# Designing a minibinder against an acyl carrier protein

How does a binder cover an oily patch while satisfying the polar groups around it? This site, on an acyl carrier protein from Bacillota, mixes methionines, leucines and other nonpolar side chains with hydroxyls, amides and a glutamate. Burying nonpolar surface generally helps binding, while burying a polar group without a partner carries a cost.

Target sequence: MNEVKEKIRQFLSRFFYSNDIQDDDNILEMDTVNSLFTMQLLMFLESEFKFQVSNEDIDLENFKSINAIVNYLRKKGVS

Starting binder, a helical protein of 91 residues: PSELEKEKAKLEHKLLLEFIREALKPYFEKLEGTPEKDELKEELIEIVEDFVEDMLEAEEDEEAREKAFLKHVKRLLDYFHKVKDIAEAAQ

Modelled complex:
């Protein structure tokens, strides 16, 4: 679990100062990164954790924060 | 939509297209010289243009913006999976 969260933080460091992002902060409401950032995030998750995100999984609640992403990956059985 | 909003949408459109093309570059290289490559590139342009247009049409209506966002994220994800599948079958 700490390894999964660390990988997510490493990805986010390309876009944000990750020390400034709390685990429950909403990362999808930032104006400059809505659509482009979301696609980059989904592609990162598929590549890093070796699975496909299905259309039924496309829900802002699944990807809105670090904790949400970790919970989503746990539900998919990849963490 | 304001002129500032239109300029933001143009930039976002360009950046999104550039990112997706770069992310799919090795797959498009496998399809070089095929009609499928051209068709897939045209499809991407259409998806991103529809996405930007729907977001501009929604303006400040948060419900309409969220609906358009989720619709087109799903379309783009399906597109990514489709391009990968077609390129792998061409090998």
């Amino acid at each position: 679990m700490n390894e999964v969260k660390e990988k997510i933080r490493q990805f986010l460091s390309r876009f944000f100062y990750s020390n400034d992002i709390q685990d429950d902060d909403n990362i999808l409401e930032m104006d400059t990164v809505n659509s482009l950032f979301t696609m980059q995030l989904l592609m990162f998750l598929e590549s890093e954790f070796k699975f496909q995100v299905s259309n039924e999984d496309i829900d802002l609640e699944n990807f809105k924060s670090i904790n949400a992403i970790v919970n989503y990956l746990r539900k998919k059985g990849v963490s | 939509p304001s002129e500032l909003e239109k300029e933001k949408a143009k930039l976002e459109h360009k950046l999104l297209l550039e990112f997706i093309r770069e992310a799919l570059k090795p797959y498009f290289e496998k399809l070089e010289g095929t009609p499928e490559k051209d068709e897939l590139k045209e499809e991407l342009i259409e998806i991103v243009e529809d996405f930007v247009e729907d977001m501009l049409e929604a303006e400040e209506d948060e419900e309409a913006r969220e609906k358009a966002f989720l619709k087109h994220v799903k379309r783009l994800l399906d597109y990514f999976h489709k391009v990968k599948d077609i390129a792998e079958a061409a090998q």

All structures and effects described here are computed predictions, with nothing measured. Each mutant is compared with the parent sequence, meaning the best design so far, and its edits are discarded unless it becomes the new parent. Edits always refer to the binder.

## K74L

Q: What happens with K74L, in helix 3?

A: Predicted affinity decreases sharply. Lys74 lies against the target's Asn55 and Ile58, whereas leucine reaches only Ile58. The binder's Phe19 and Glu66 also lose contact with target Met39 and Leu60, respectively. Lysine's flexible chain and charged tip probably suit this partly polar border better.

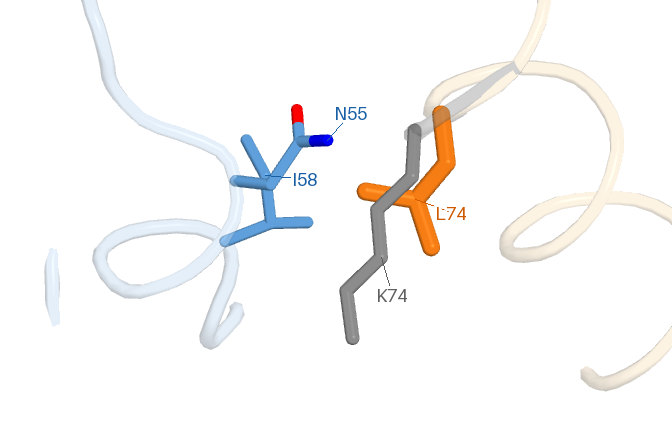
K74L beside Asn55 and Ile58, with the old side chain in gray, the new one in orange and target residues in blue. Throughout, dashed lines are the polar contacts of just the one model drawn; the text counts only contacts that most of the models share.

## F19W

Q: How does F19W, in helix 1, fare?

A: The modelled interface improves, and this mutant becomes the parent sequence. Tryptophan touches the same target residues as phenylalanine: Leu36, Met39, Gln40 and Met43. Its broader ring plausibly covers this mostly nonpolar patch more fully.

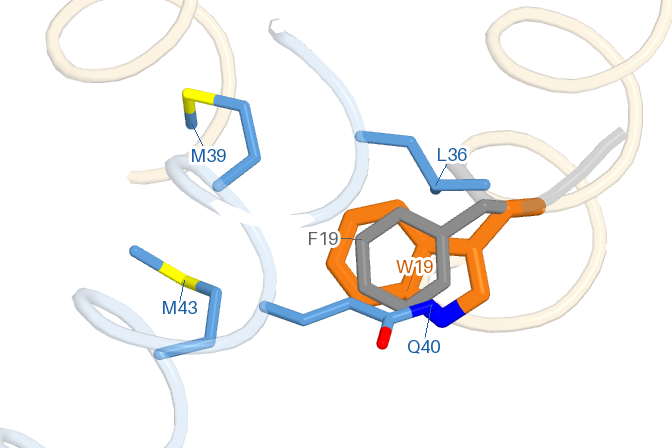
F19W beside target Leu36, Met39, Gln40 and Met43.

## F69M and K84H

Q: What do F69M and K84H do together in helix 3?

A: The pair is computed to be unfavorable. Phe69 rests on the target's Ser35 and Thr38; methionine keeps Ser35 but trades Thr38 for Val33. Lys84 only grazes target Met43 and Glu46, and histidine makes no lasting contact. Losing the flat ring may matter, but neither edit is tested alone.

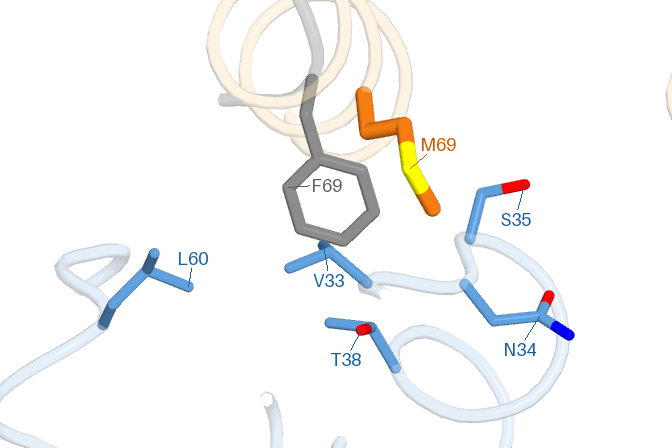
F69M near target Val33, Ser35 and Thr38.

## L16F and L77I

Q: What follows from L16F in helix 1 with L77I in helix 3?

A: The modelled interface deteriorates badly. Phe16 keeps leucine's target partners, Ser35 and Leu36. Ile77 retains target Ile58 but exchanges Val53 for Met39 and Leu42, while the binder's Val73 loses its packing on target Thr38. Either the bulkier ring or the branch nearer the backbone could disturb the fit.

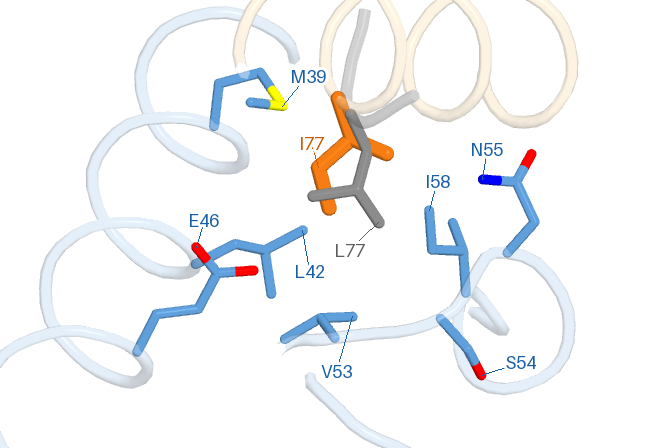
L77I among target Met39, Leu42, Val53 and Ile58.

## E66W and K74Y

Q: How does helix 3 respond to E66W and K74Y?

A: Predicted affinity decreases. Trp66 extends from the target's Leu60 to Leu28 and Met30, and Tyr74 adds Ser54 to lysine's partners. However, the binder's Asp78 loses its hydrogen bond to target Asn55, and its Val73 and Leu77 leave target Ile58. The rings seem to gain contact at their neighbors' expense.

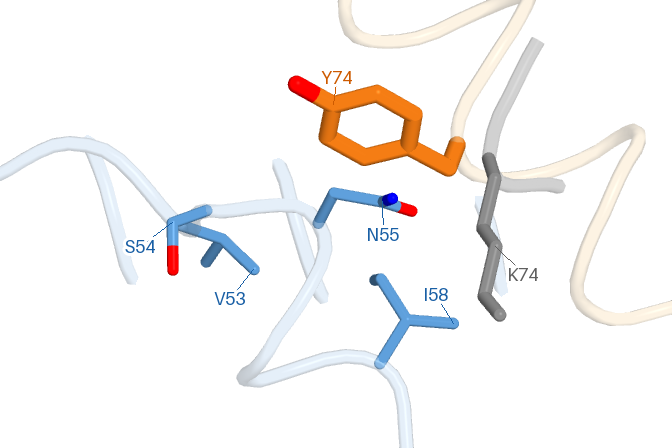
K74Y beside target Ser54, Asn55 and Ile58.

## L70W and L77M

Q: What is the effect of L70W with L77M, both in helix 3?

A: Predicted affinity is essentially unchanged, so the parent sequence stays. Leu70 touches only the target's Leu60, while tryptophan also reaches Leu28, Thr38, Ile58 and Asp59. Met77 keeps target Ile58 and swaps Val53 for Met39 and Leu42. Both edits may be tolerated, or one may offset the other.

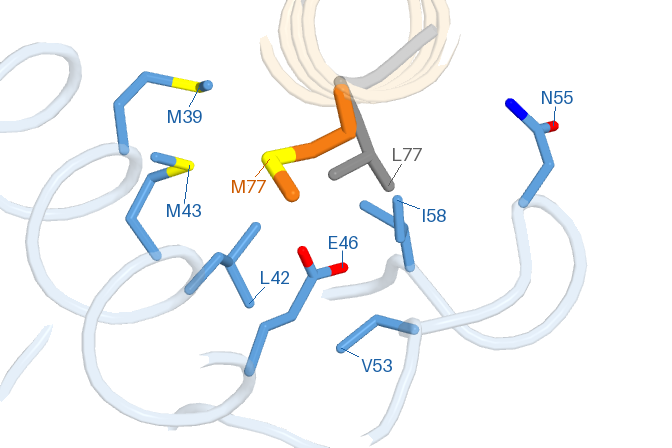
L77M among target Met39, Leu42, Val53 and Ile58.

## L77N

Q: What does L77N do by itself?

A: The edit is computed to be unfavorable. Leucine nestles against the target's Val53 and Ile58. Asparagine keeps Ile58 and forms hydrogen bonds to Asn55 and the Val53 backbone. These bonds probably fail to repay the cost of stripping water from an amide and giving up nonpolar packing.

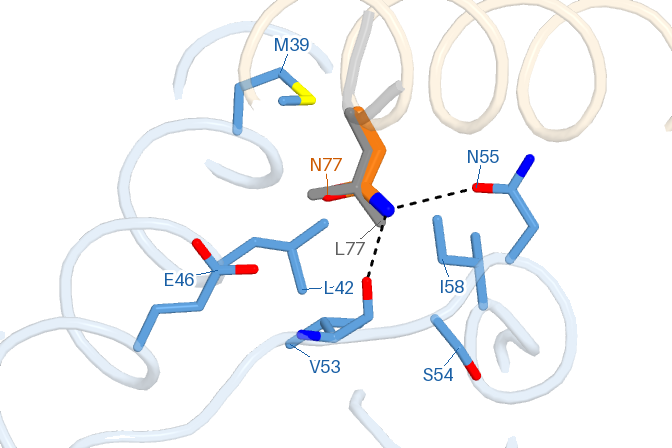
L77N near target Val53, Asn55 and Ile58.

## W19Y and L77M

Q: What happens when W19Y accompanies L77M?

A: The modelled interface deteriorates. Tyr19 keeps the target's Leu36, Gln40 and Met43 but loses Met39, as does the binder's Phe80. Met77 again shifts from target Val53 toward Met39 and Leu42. Its earlier appearance in a neutral pair casts suspicion on tyrosine, without isolating it.

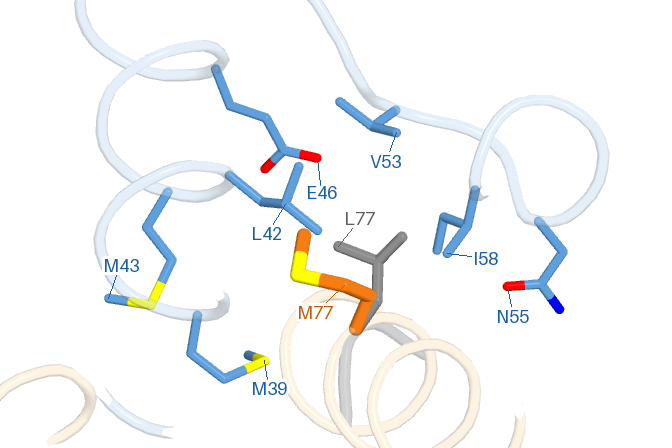
L77M near target Met39, Leu42, Met43 and Ile58.

## L70K and K84R

Q: How do L70K and K84R, in helix 3, affect the design?

A: A large decrease in affinity is predicted. Lys70 gives up leucine's contact with the target's Leu60 and merely brushes Ile58 and Asp59. Arg84 turns a glancing contact into a salt bridge with target Glu46. A likely reading is that this peripheral ion pair cannot replace the lost hydrophobic contact.

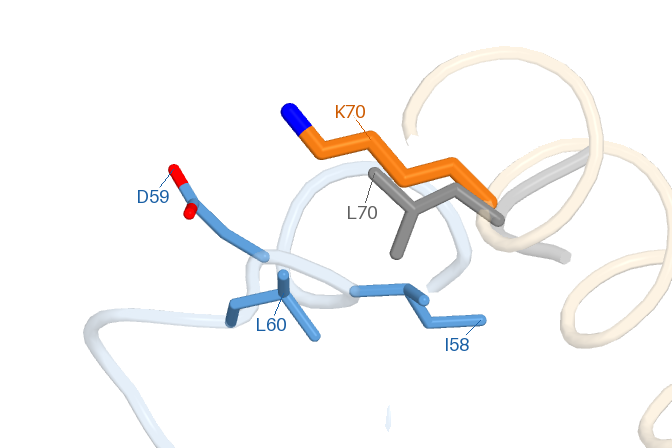
L70K near target Ile58, Asp59 and Leu60.

## L16F and K84E

Q: What comes of combining L16F with K84E?

A: This combination is computed to be strongly unfavorable. Phe16 holds the target's Leu36 but loses Ser35, and Glu84 brings a negative charge near target Glu46. Repulsion may contribute. Both mutants containing Phe16 fare poorly, though each carries another edit.

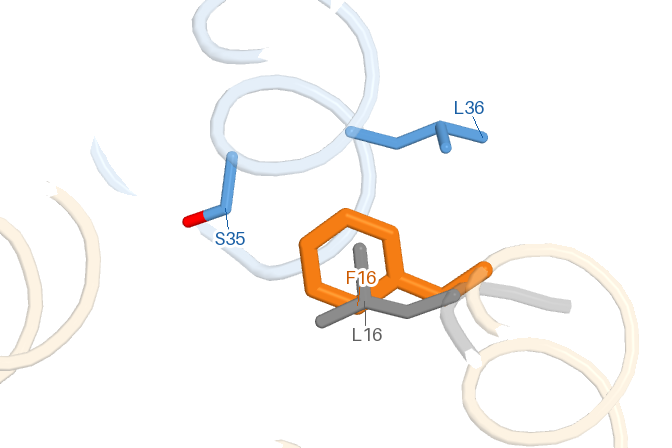
L16F beside target Ser35 and Leu36.

## L24M

Q: What about L24M, in helix 1?

A: Predicted affinity decreases. Neither leucine nor methionine touches the target consistently here, so the contacts offer no explanation. A change in the binder's own packing is one possibility.

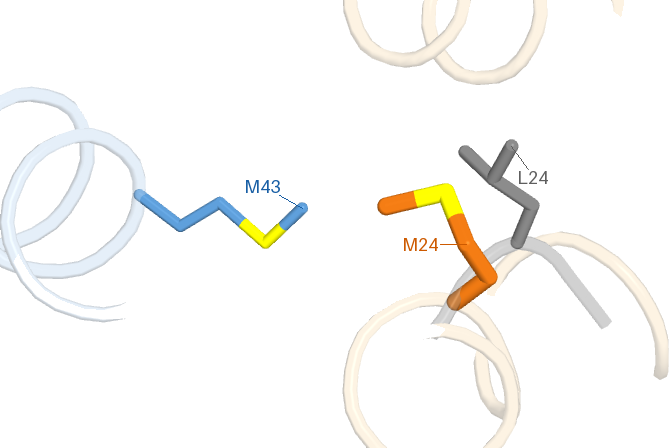
L24M with target Met43.

## E66D and H81T

Q: What results from E66D and H81T in helix 3?

A: The modelled interface deteriorates severely, and the binder's placement becomes too uncertain to assign contacts. In the parent sequence, Glu66 leans on target Leu60, while His81 hydrogen-bonds to target Glu46 and lies against Gln52. The shorter replacements may fall short of these partners.

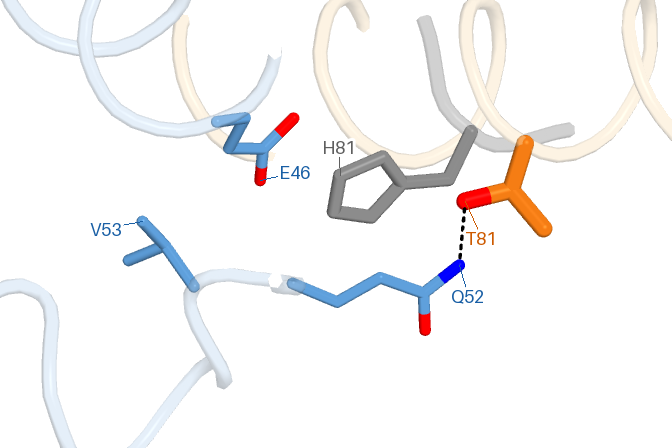
H81T near target Glu46, Gln52 and Val53.

## H81W

Q: How does H81W perform alone?

A: Predicted affinity decreases steeply. Tryptophan preserves histidine's hydrogen bond to the target's Glu46 and its contact with Gln52. Elsewhere, the binder's Leu16, Val73 and Asp78 lose target Ser35, Thr38 and Asn55, respectively. The larger ring may keep its own partners by unsettling the rest of the interface.

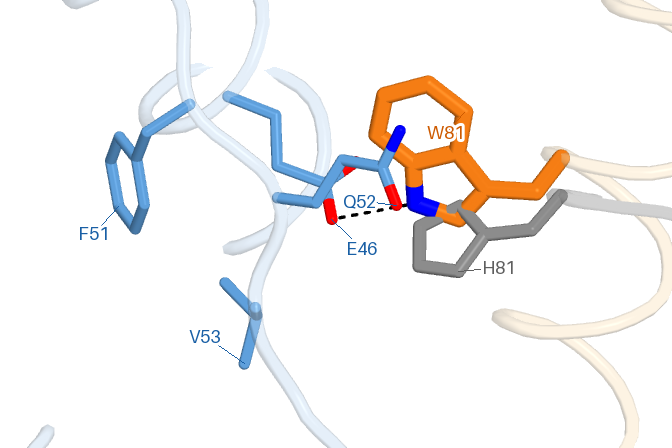
H81W beside target Glu46, Gln52 and Val53.

## K74Y and H81R

Q: What happens when K74Y is paired with H81R?

A: The result is computed to be highly unfavorable. Tyr74 again adds the target's Ser54, while Arg81 forms a salt bridge with target Glu46 and a hydrogen bond to the Val53 backbone. But the binder shifts, pulling its Leu16 off target Ser35 and Leu36, and its Trp19 off Gln40. The local gains apparently cost helix 1 its fit.

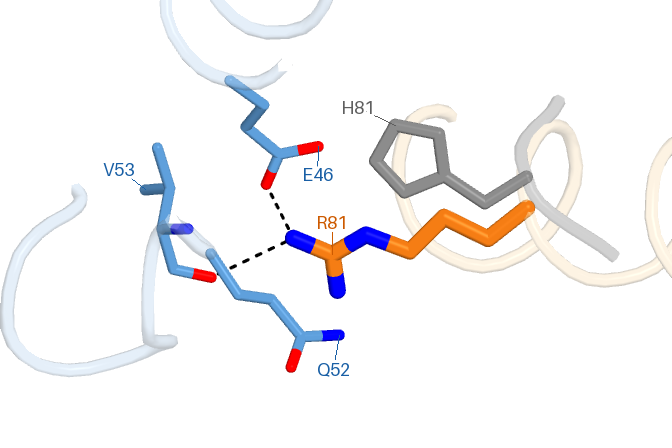
H81R near target Glu46, Gln52 and Val53, with the old binder laid onto the new pose.

## K30I and V73I

Q: What do K30I in helix 1 and V73I in helix 3 do together?

A: Predicted affinity increases, and both edits enter the parent sequence. Val73 touches the target's Thr38 and Ile58; isoleucine also reaches Ser35 and Met39, and the binder's Phe69 gains target Asn34. Binder position 30 has no stable target contact before or after. Ile73's extra carbon plausibly fills a gap, although an indirect contribution from Ile30 remains possible.

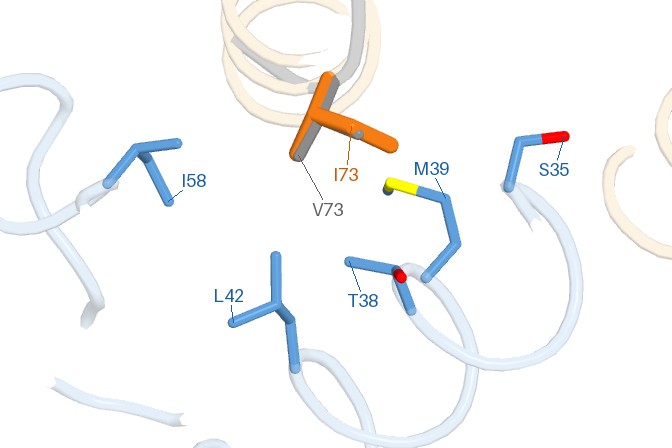
V73I among target Ser35, Thr38, Met39 and Ile58.

## L16R and F51L

Q: What is the outcome of L16R in helix 1 with F51L in helix 2?

A: The modelled interface deteriorates greatly. Arg16 abandons leucine's contacts with the target's Ser35 and Leu36, while Leu51 still meets Ser35, as phenylalanine does. The binder moves, and its Trp19 loses target Met39, Gln40 and Met43. A charge facing nonpolar Leu36 is a plausible cause, but the smaller residue at 51 may share responsibility.

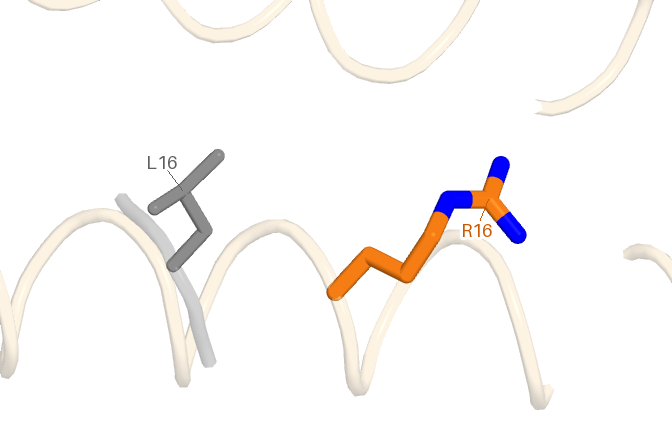
L16R, with the old binder laid onto the new pose and no target residue close enough to draw.

## The resulting design

The best design overall carries F19W, K30I and V73I. Its interface is modelled with confidence, and its predicted affinity is far above that of the starting binder.

Final sequence: PSELEKEKAKLEHKLLLEWIREALKPYFEILEGTPEKDELKEELIEIVEDFVEDMLEAEEDEEAREKAFLKHIKRLLDYFHKVKDIAEAAQ

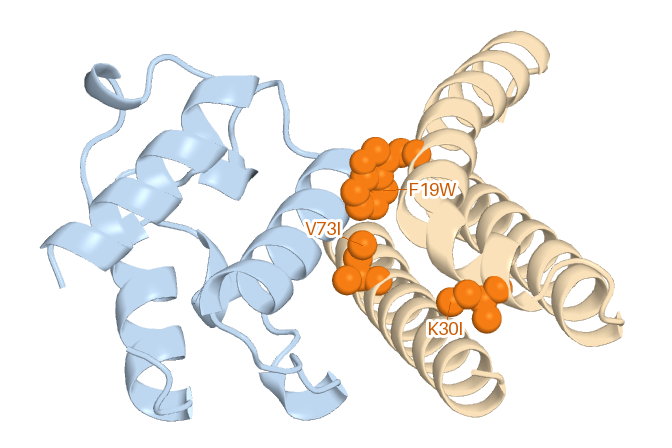
The final complex, with the target in pale blue, the binder in pale orange and side chains that differ from the start as orange spheres.

## What this target wants from a binder

At the center, the predictions favor closely fitted nonpolar side chains. Binder Trp19 covers target Leu36, Met39, Gln40 and Met43, and Ile73 spans Ser35, Thr38, Met39 and Ile58. Leucines at binder positions 16, 70 and 77 meet target Leu36, Leu60 and Val53, respectively. The binder's Phe51, Phe69, Leu76 and Phe80 complete this surface, though the last two are never varied.

At the rim, the predictions favor the existing polar residues: binder Lys74 and Asp78 beside target Asn55, and compact His81 bonded to target Glu46.

They disfavor leucine at binder position 74, asparagine at 77, tryptophan at 81 and methionine at 24. Evidence from paired edits also cautions against charge at 16 or 70, phenylalanine at 16, tyrosine at 19 or 74, and an acid facing target Glu46. Here, a new hydrogen bond or salt bridge is not enough to improve predicted affinity when the surrounding packing suffers.